# Side-chain swaps in a minibinder against a phosphotriesterase

Target, a phosphotriesterase from the Stenotrophomonas maltophilia group: MLRFIRAGDVFCFTRNDRKFYFGQIISKALIGHCVQIFDLCKYAPEISKNELLHVKVTIPPIILDSYAIFDRKVDVHGDWRVIGQSDIGDTSRFESYFFCYGIESNWKKISAMGSDEQVISDEEAMTLQPLLALTNFRFWRSFDAFQASVDGSWSHQF

Starting binder, 66 residues: KIDELLEKSKQTPKSKEELDEFKNNLKKEIQEEIDNEDTSDEDKKFLKEFKKEIKKHHKFLMKRLD

Modelled complex:
């Protein structure tokens, strides 16, 4: 069931089978998949087309360890589920957002669409989110911190 | 202890050799905390996922850096 993770896939996620959050697969990254996380919380694991059309996104693009997160052998309770498919629409936001990877004096960046890879300086690399695939517990730690934050700043939290 | 390991993981190695050593040492330290009797079950789950993250990132970087 989980070997088909495709751009446009809409998913829900929860910790308590009561509050459900939603997101969408944007692209296959070098490690995992780039996603967007919607500013929407519901008490049901369903999102309508009308809700999808009007949902807002505050969290920047992030990379998930998607093959593990959506794997029912790892996620035995099915806390993360693909529930549908929707067009992503305008991808300019993802084409202009970059992740970085490397070591001192040897950095590259790549867009959230998985394209436009470039060599960059140490200085620029320090301004970008690292290309790291978040696992379930690491995602929730960052997500909880973001939701508690009044400034709305997302960073890859450890 | 988790916050200390997370902060340590932010270091930027200066060479491929330092990267390899750094990642291996970090994985070892994470495992030691997993094996610590005082570490809660919840923290062990987090640390195991953190270790997997480090292993995947380590392999990714070693493959992509010349």
């Amino acid at each position: 069931m989980l070997r088909f993770i495709r751009a446009g896939d809409v998913f829900c996620f929860t910790r308590n089978d009561r509050k459900f959050y939603f997101g969408q697969i944007i692209s296959k990254a070098l490690i995992g998949h780039c996603v967007q996380i919607f500013d929407l919380c519901k008490y049901a694991p369903e999102i309508s087309k009308n809700e999808l059309l009007h949902v807002k996104v505050t969290i920047p693009p992030i990379i998930l360890d998607s093959y593990a997160i959506f794997d029912r052998k790892v996620d035995v309770h099915g806390d993360w589920r693909v529930i549908g498919q929707s067009d992503i629409g305008d991808t300019s936001r993802f084409e202009s957002y970059f992740f970085c990877y490397g070591i001192e004096s040897n950095w590259k960046k790549i867009s959230a669409m998985g394209s436009d890879e470039q060599v960059i300086s140490d200085e620029e690399a320090m301004t970008l989110q690292p290309l790291l695939a978040l696992t379930n517990f690491r995602f929730w730690r960052s997500f909880d911190a973001f939701q508690a934050s009044v400034d709305g700043s997302w960073s890859h939290q450890f | 202890k988790i916050d200390e390991l997370l902060e340590k993981s932010k270091q930027t190695p200066k060479s491929k050799e330092e990267l390899d050593e750094f990642k291996n040492n970090l994985k070892k330290e994470i495992q030691e905390e997993i094996d610590n009797e005082d570490t809660s079950d919840e923290d062990k789950k987090f640390l195991k996922e953190f270790k997997k993250e480090i292993k995947k990132h380590h392999k990714f970087l070693m493959k992509r850096l010349d």

The site ran from the target's Phe137, Arg138 and Arg141, past Leu30, Ile31 and Tyr101, to Ile103 and Trp107. The binder met it mainly through helix 1, the following loop and helix 3.

All structures and effects were computed from models rather than measured. Each mutant was compared with the parent sequence, the best design up to that point.

## 1. Phe46→Lys

In terms of predicted binding, Phe46→Lys made the binder superior to the parent sequence. In helix 3, the ring had touched the target's Phe137, Arg138 and Arg141, whereas lysine reached only Phe137. The binder's Ile2 and Leu6 newly met Phe137 as Lys45 left it, so removing the ring perhaps let helix 1 settle closer. The swap was carried forward.

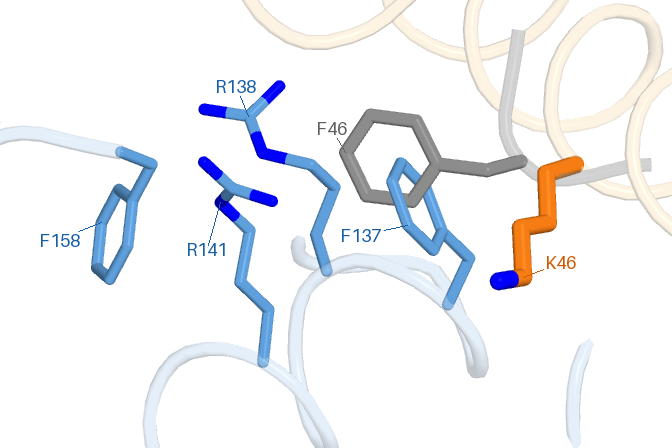
Phe46→Lys beside target Phe137, Arg138 and Arg141, with the old side chain gray, the new one orange and target residues blue. Only one of the repeated predictions is pictured each time, with dashes for its possible hydrogen bonds; the text counts only contacts that most of the models share.

## 2. Lys10→Glu

Lys10→Glu in helix 1 had a neutral influence on predicted binding. Lysine had rested against the target's Gln157, and glutamate found no lasting partner, suggesting that this contact mattered little. The parent sequence stayed.

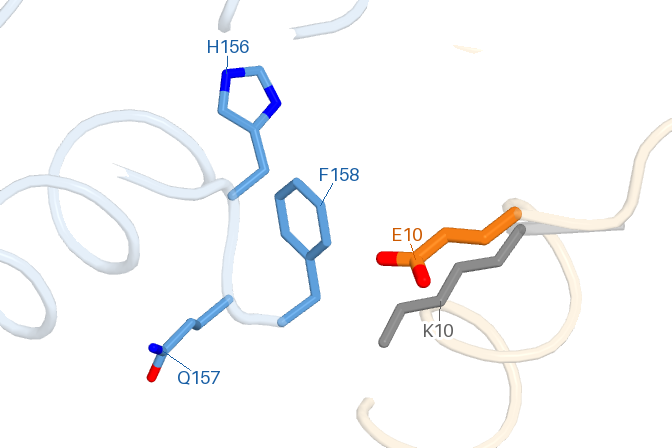
Lys10→Glu near target Gln157 and Phe158.

## 3. Glu53→Asp

With Glu53→Asp, the binder underperformed the parent sequence in the prediction. The shorter helix 3 acid kept its salt bridge to the target's Arg138 and hydrogen-bonded to Thr135. However, it lost its packing against Leu132 and Arg138 and sat near the target's Asp65, where like charges probably repelled.

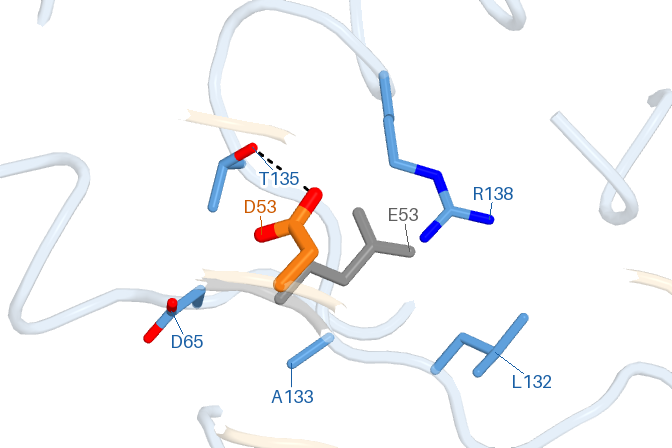
Glu53→Asp among target Asp65, Leu132, Thr135 and Arg138.

## 4. Arg64→Met

For Arg64→Met, the computed binding call was essentially unchanged. Near the end of helix 3, arginine had touched the target's Leu30 and Tyr101, hydrogen-bonded to Tyr101 and paired with Glu117. Methionine kept only the Tyr101 packing, so the polar links seemed dispensable. The swap was not kept.

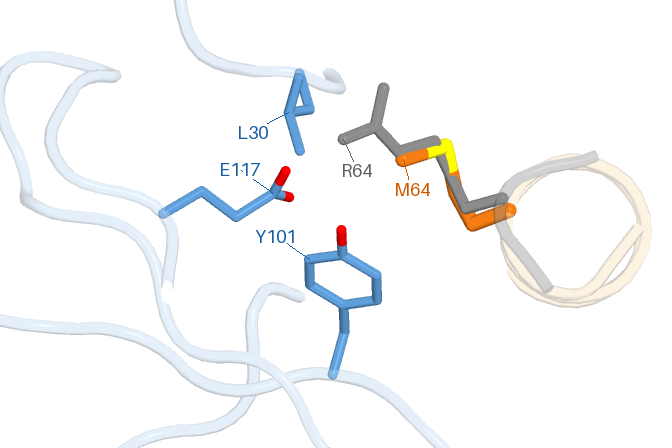
Arg64→Met beside target Leu30, Tyr101 and Glu117.

## 5. Lys16→Glu + Lys56→Ala

Once Lys16→Glu + Lys56→Ala were in the sequence, predicted affinity was far lower, and the binder could not be placed reliably. Lys16 in helix 2 had only grazed the target's Ile103, while Lys56 in helix 3 had formed a salt bridge with the target's Asp65. Losing that bridge was a plausible cause, but neither swap was tested alone.

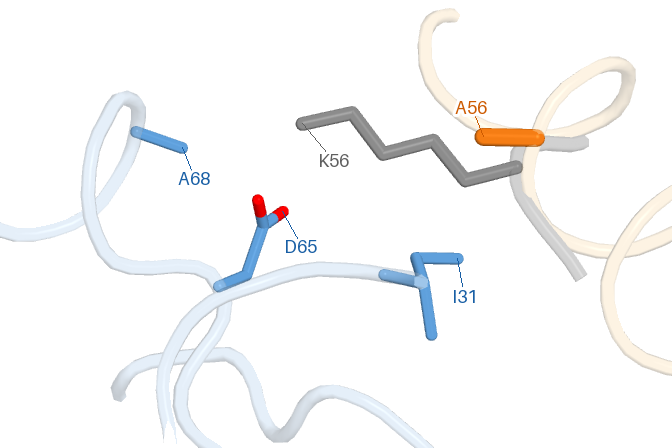
Lys56→Ala laid onto the earlier design's pose, near target Ile31 and Asp65.

## 6. Glu49→Val

Glu49→Val presumably made the binder inferior to the parent sequence. The helix 3 glutamate had lain against the target's Thr135 and Phe137 and accepted a hydrogen bond from the Phe137 backbone. Valine touched only Thr135, and its inability to form that bond likely contributed.

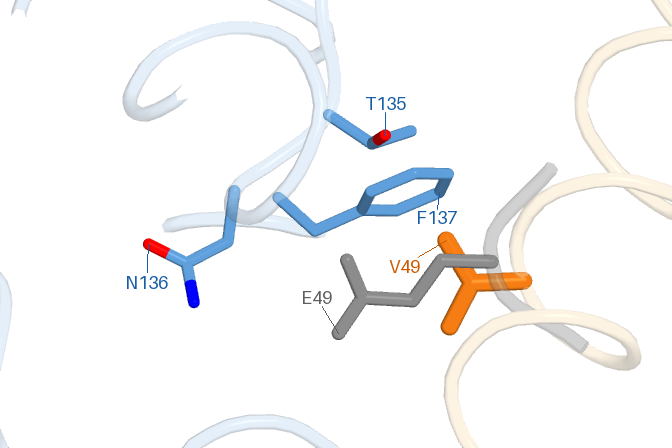
Glu49→Val beside target Thr135, Asn136 and Phe137.

## 7. Glu53→Asn

Glu53→Asn disfavored binding in the model. The binder adopted a different pose, with asparagine against the target's Ile103 instead of Leu132 and Arg138. Together with the aspartate result, this suggested that the position needed both glutamate's charge and its reach.

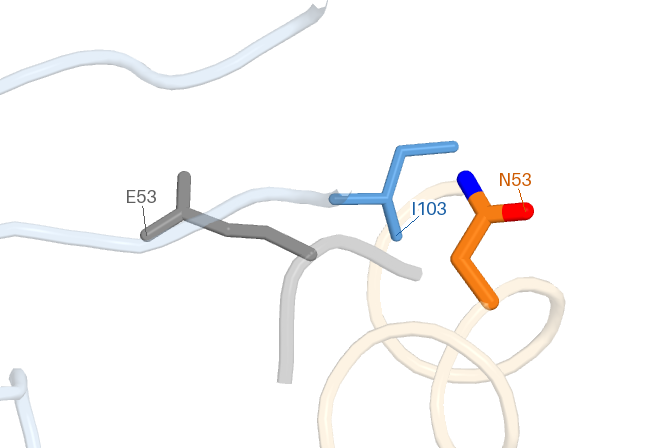
Glu53→Asn near target Ile103, with the old binder laid onto the new pose.

## 8. Pro13→Gln

The Pro13→Gln mutant was predicted to underperform the parent sequence by a wide margin, and no dependable binding arrangement emerged. Proline had nestled against the target's Ile103 and shared a backbone hydrogen bond with Glu104. Its rigid ring may have held the binder's loop in shape for both.

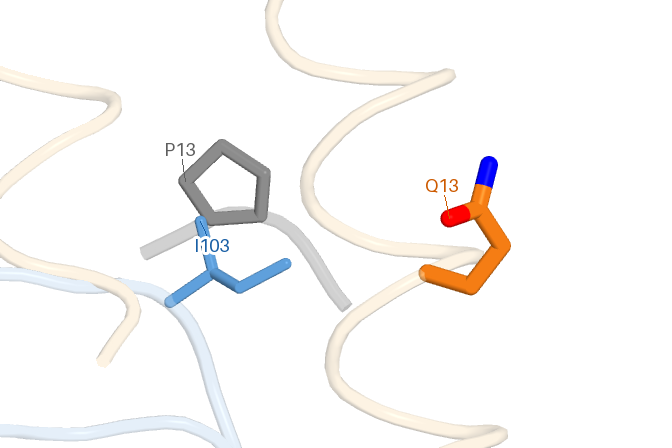
Pro13→Gln laid onto the earlier design's pose, beside target Ile103.

## 9. Phe60→Tyr

For Phe60→Tyr, the computed binding call was greatly weakened. Both rings, on helix 3, contacted the target's Leu30, Ile31, Tyr101 and Leu131, so the added hydroxyl probably suited this greasy pocket poorly. Elsewhere, the binder's Pro13 and Lys56 lost their packing against target Ile103 and Asp65, respectively.

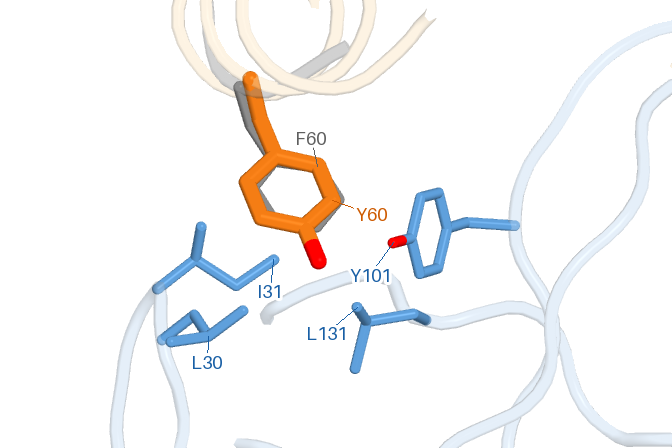
Phe60→Tyr among target Leu30, Ile31, Tyr101 and Leu131.

## 10. Thr12→Arg + Leu61→Gln

With Thr12→Arg + Leu61→Gln in place, expected affinity was lower. The loop threonine had touched the target's Ile103, Glu104 and Trp107, but arginine kept only Trp107, and the binder's neighboring Pro13 lost its contacts. In helix 3, glutamine gave up leucine's hold on the target's Tyr101. Either polar replacement could have been responsible.

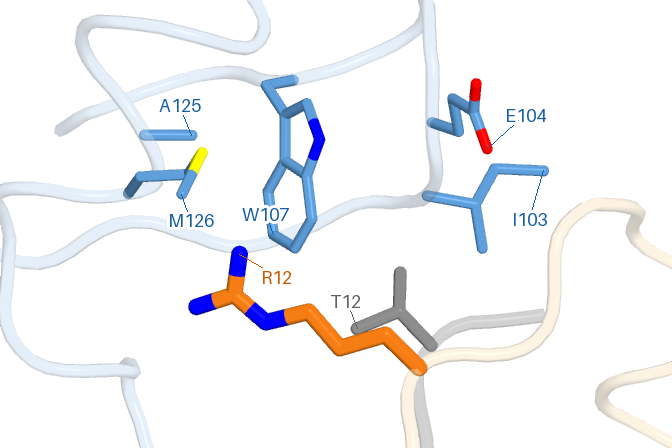
Thr12→Arg near target Ile103, Glu104 and Trp107.

## 11. Thr12→Ile + Glu49→Asp

As modelled, Thr12→Ile + Glu49→Asp made the binder superior to the parent sequence. Isoleucine kept threonine's partners and extended nonpolar contact to the target's Met126. Aspartate retained the hydrogen bond to the target's Phe137 backbone and added bonds to the Asn136 backbone and Thr135, as suits a short acid facing a helix's first turn. The binder's Phe50 also reached Phe137. Both swaps were carried forward, their separate contributions unknown.

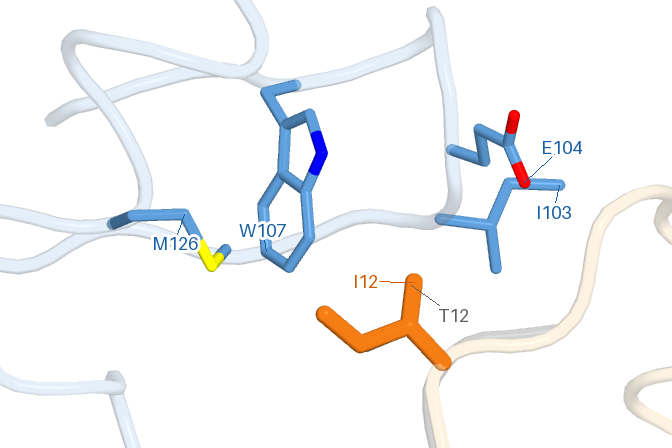
Thr12→Ile among target Ile103, Glu104, Trp107 and Met126.

## 12. Lys45→Gln + Phe50→Leu

Lys45→Gln + Phe50→Leu in helix 3 strongly disfavored predicted binding. Neither residue at position 45 held a steady target contact. Phe50 had leaned on the target's Phe137, whereas leucine merely brushed Arg138, so the lost aromatic contact was the likelier cause.

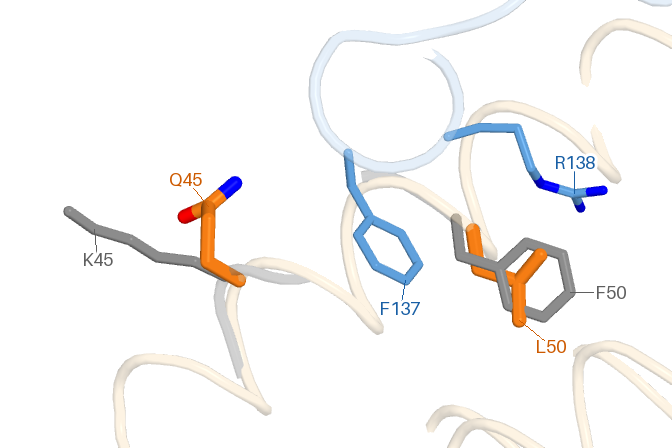
Phe50→Leu and Lys45→Gln near target Phe137 and Arg138.

## 13. Lys45→Gln + Lys52→Arg

With Lys45→Gln + Lys52→Arg, the binder performed like the parent sequence in the prediction. Position 45 again made no steady contact. At position 52, also in helix 3, arginine settled against the target's Val74, which lysine had only skimmed. Neither swap was kept.

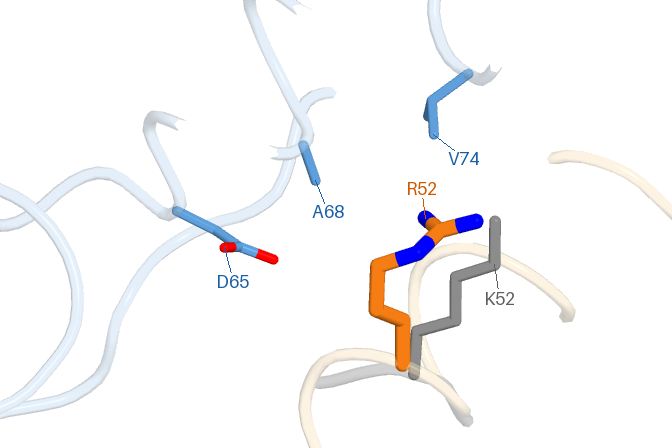
Lys52→Arg near target Asp65, Ala68 and Val74.

## 14. Lys52→Arg

For Lys52→Arg alone, the computed binding call was about unchanged. Arginine again reached the target's Val74 without evident benefit, and the parent sequence stayed. This implied that Lys45→Gln was roughly neutral too, pointing to Phe50→Leu as the main liability in mutant 12.

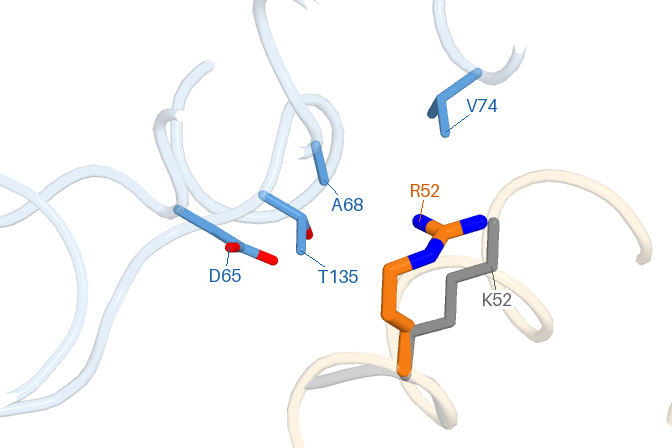
Lys52→Arg near target Asp65, Val74 and Thr135.

## 15. Lys10→Met + Leu19→Ile

Once Lys10→Met + Leu19→Ile were introduced, predicted affinity was much lower. Position 10 still touched the target's Phe158, and position 19 in helix 2 still touched Ile103. However, the binder's Ile12 lost target Glu104 and Met126, and Pro13 lost Ile103. One or both swaps may have displaced the loop.

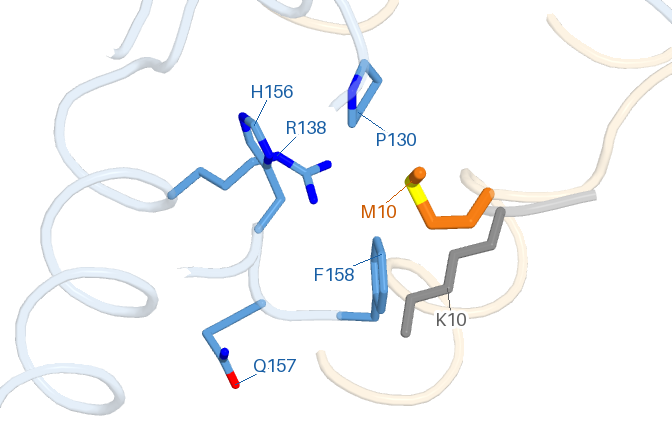
Lys10→Met near target Gln157 and Phe158.

## 16. Lys14→Met

Lys14→Met presumably left the binder inferior to the parent sequence. Both residues at this loop position made only glancing contact with the target's Ile103 and Glu104, so the contacts did not explain the drop. Lost long-range attraction to Glu104 was one possibility.

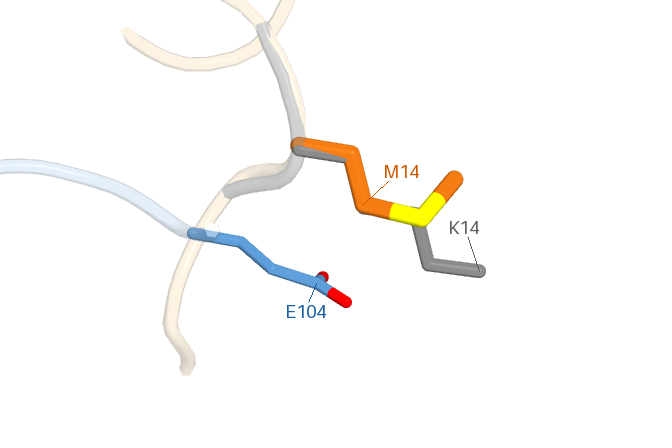
Lys14→Met beside target Glu104.

## 17. Ser15→Gly + Arg64→Tyr

Ser15→Gly + Arg64→Tyr disfavored binding in the model. Position 15 in the loop only grazed the target's Ile103 either way. Tyrosine still met the target's Leu30 and Tyr101 but lost arginine's polar links. Since methionine had shed those without penalty, ring bulk or glycine's flexibility seemed likelier causes, though neither was isolated.

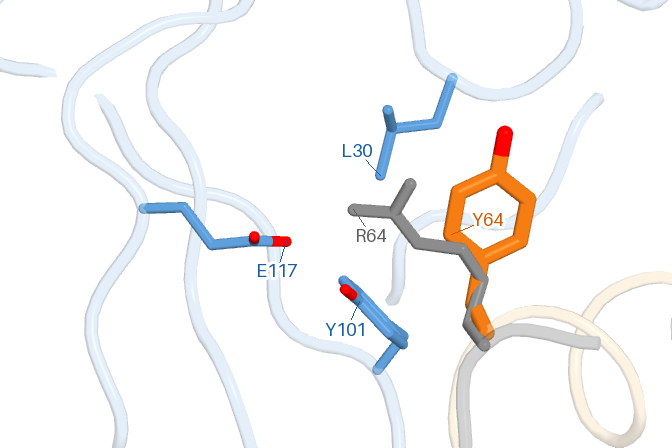
Arg64→Tyr beside target Leu30, Tyr101 and Glu117.

## 18. Ile2→Thr + Leu61→Val

The Ile2→Thr + Leu61→Val mutant was predicted to fall far short of the parent sequence. Threonine in helix 1 still touched the target's Phe137, but the shorter valine scarcely reached Tyr101, and the binder's Pro13 slipped off target Ile103. Both swaps reduced nonpolar surface, and either may have mattered.

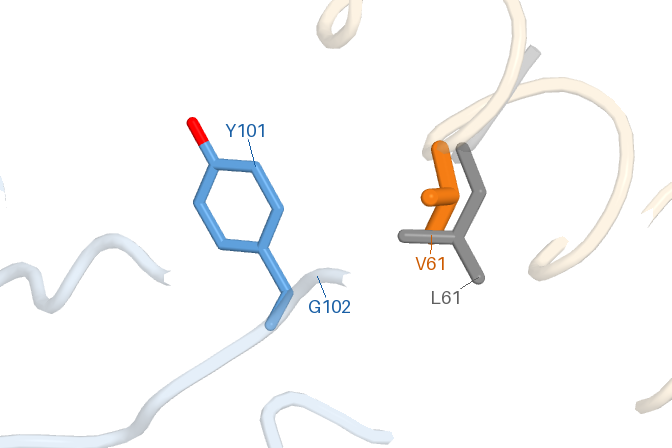
Leu61→Val near target Tyr101 and Gly102.

## The final design and what the target wants

Mutant 11 was the best overall, carrying Thr12→Ile + Phe46→Lys + Glu49→Asp. It had a confidently modelled interface and far better predicted binding than the starting binder.

Final binder: KIDELLEKSKQIPKSKEELDEFKNNLKKEIQEEIDNEDTSDEDKKKLKDFKKEIKKHHKFLMKRLD

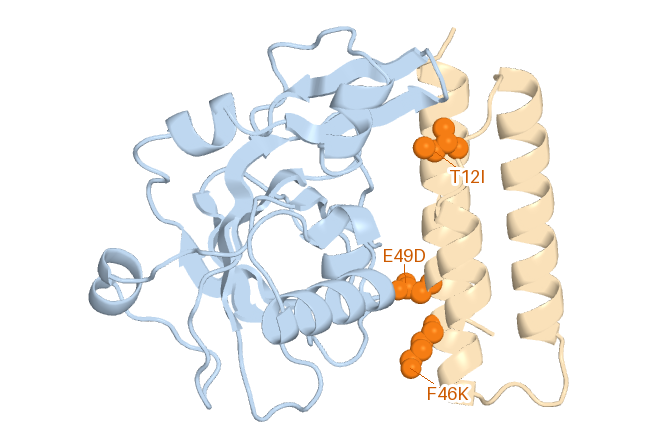
The final complex, with the target pale blue, the binder pale orange and side chains that differ from the start as orange spheres.

The predictions favored nonpolar binder residues at three patches: Phe60 in the target's Leu30, Ile31, Tyr101 and Leu131 pocket, Phe50 against target Phe137, and Pro13 on target Ile103. Binder Ile12 and Leu61 also appeared suitable, though they were only tested in paired swaps. At position 46, lysine was preferred to phenylalanine.

Among the binder's charges, the predictions favored full-length Glu53 facing target Arg138, an acid at position 49 for the backbone around target Phe137, Lys14 in the loop and, less certainly, Lys56 facing target Asp65. Positions 10, 45, 52 and 64 tolerated some changes. The swaps to avoid were those that added a hydroxyl at 60, removed the proline at 13, shortened or neutralized the acid at 53, or made 14 or 49 nonpolar.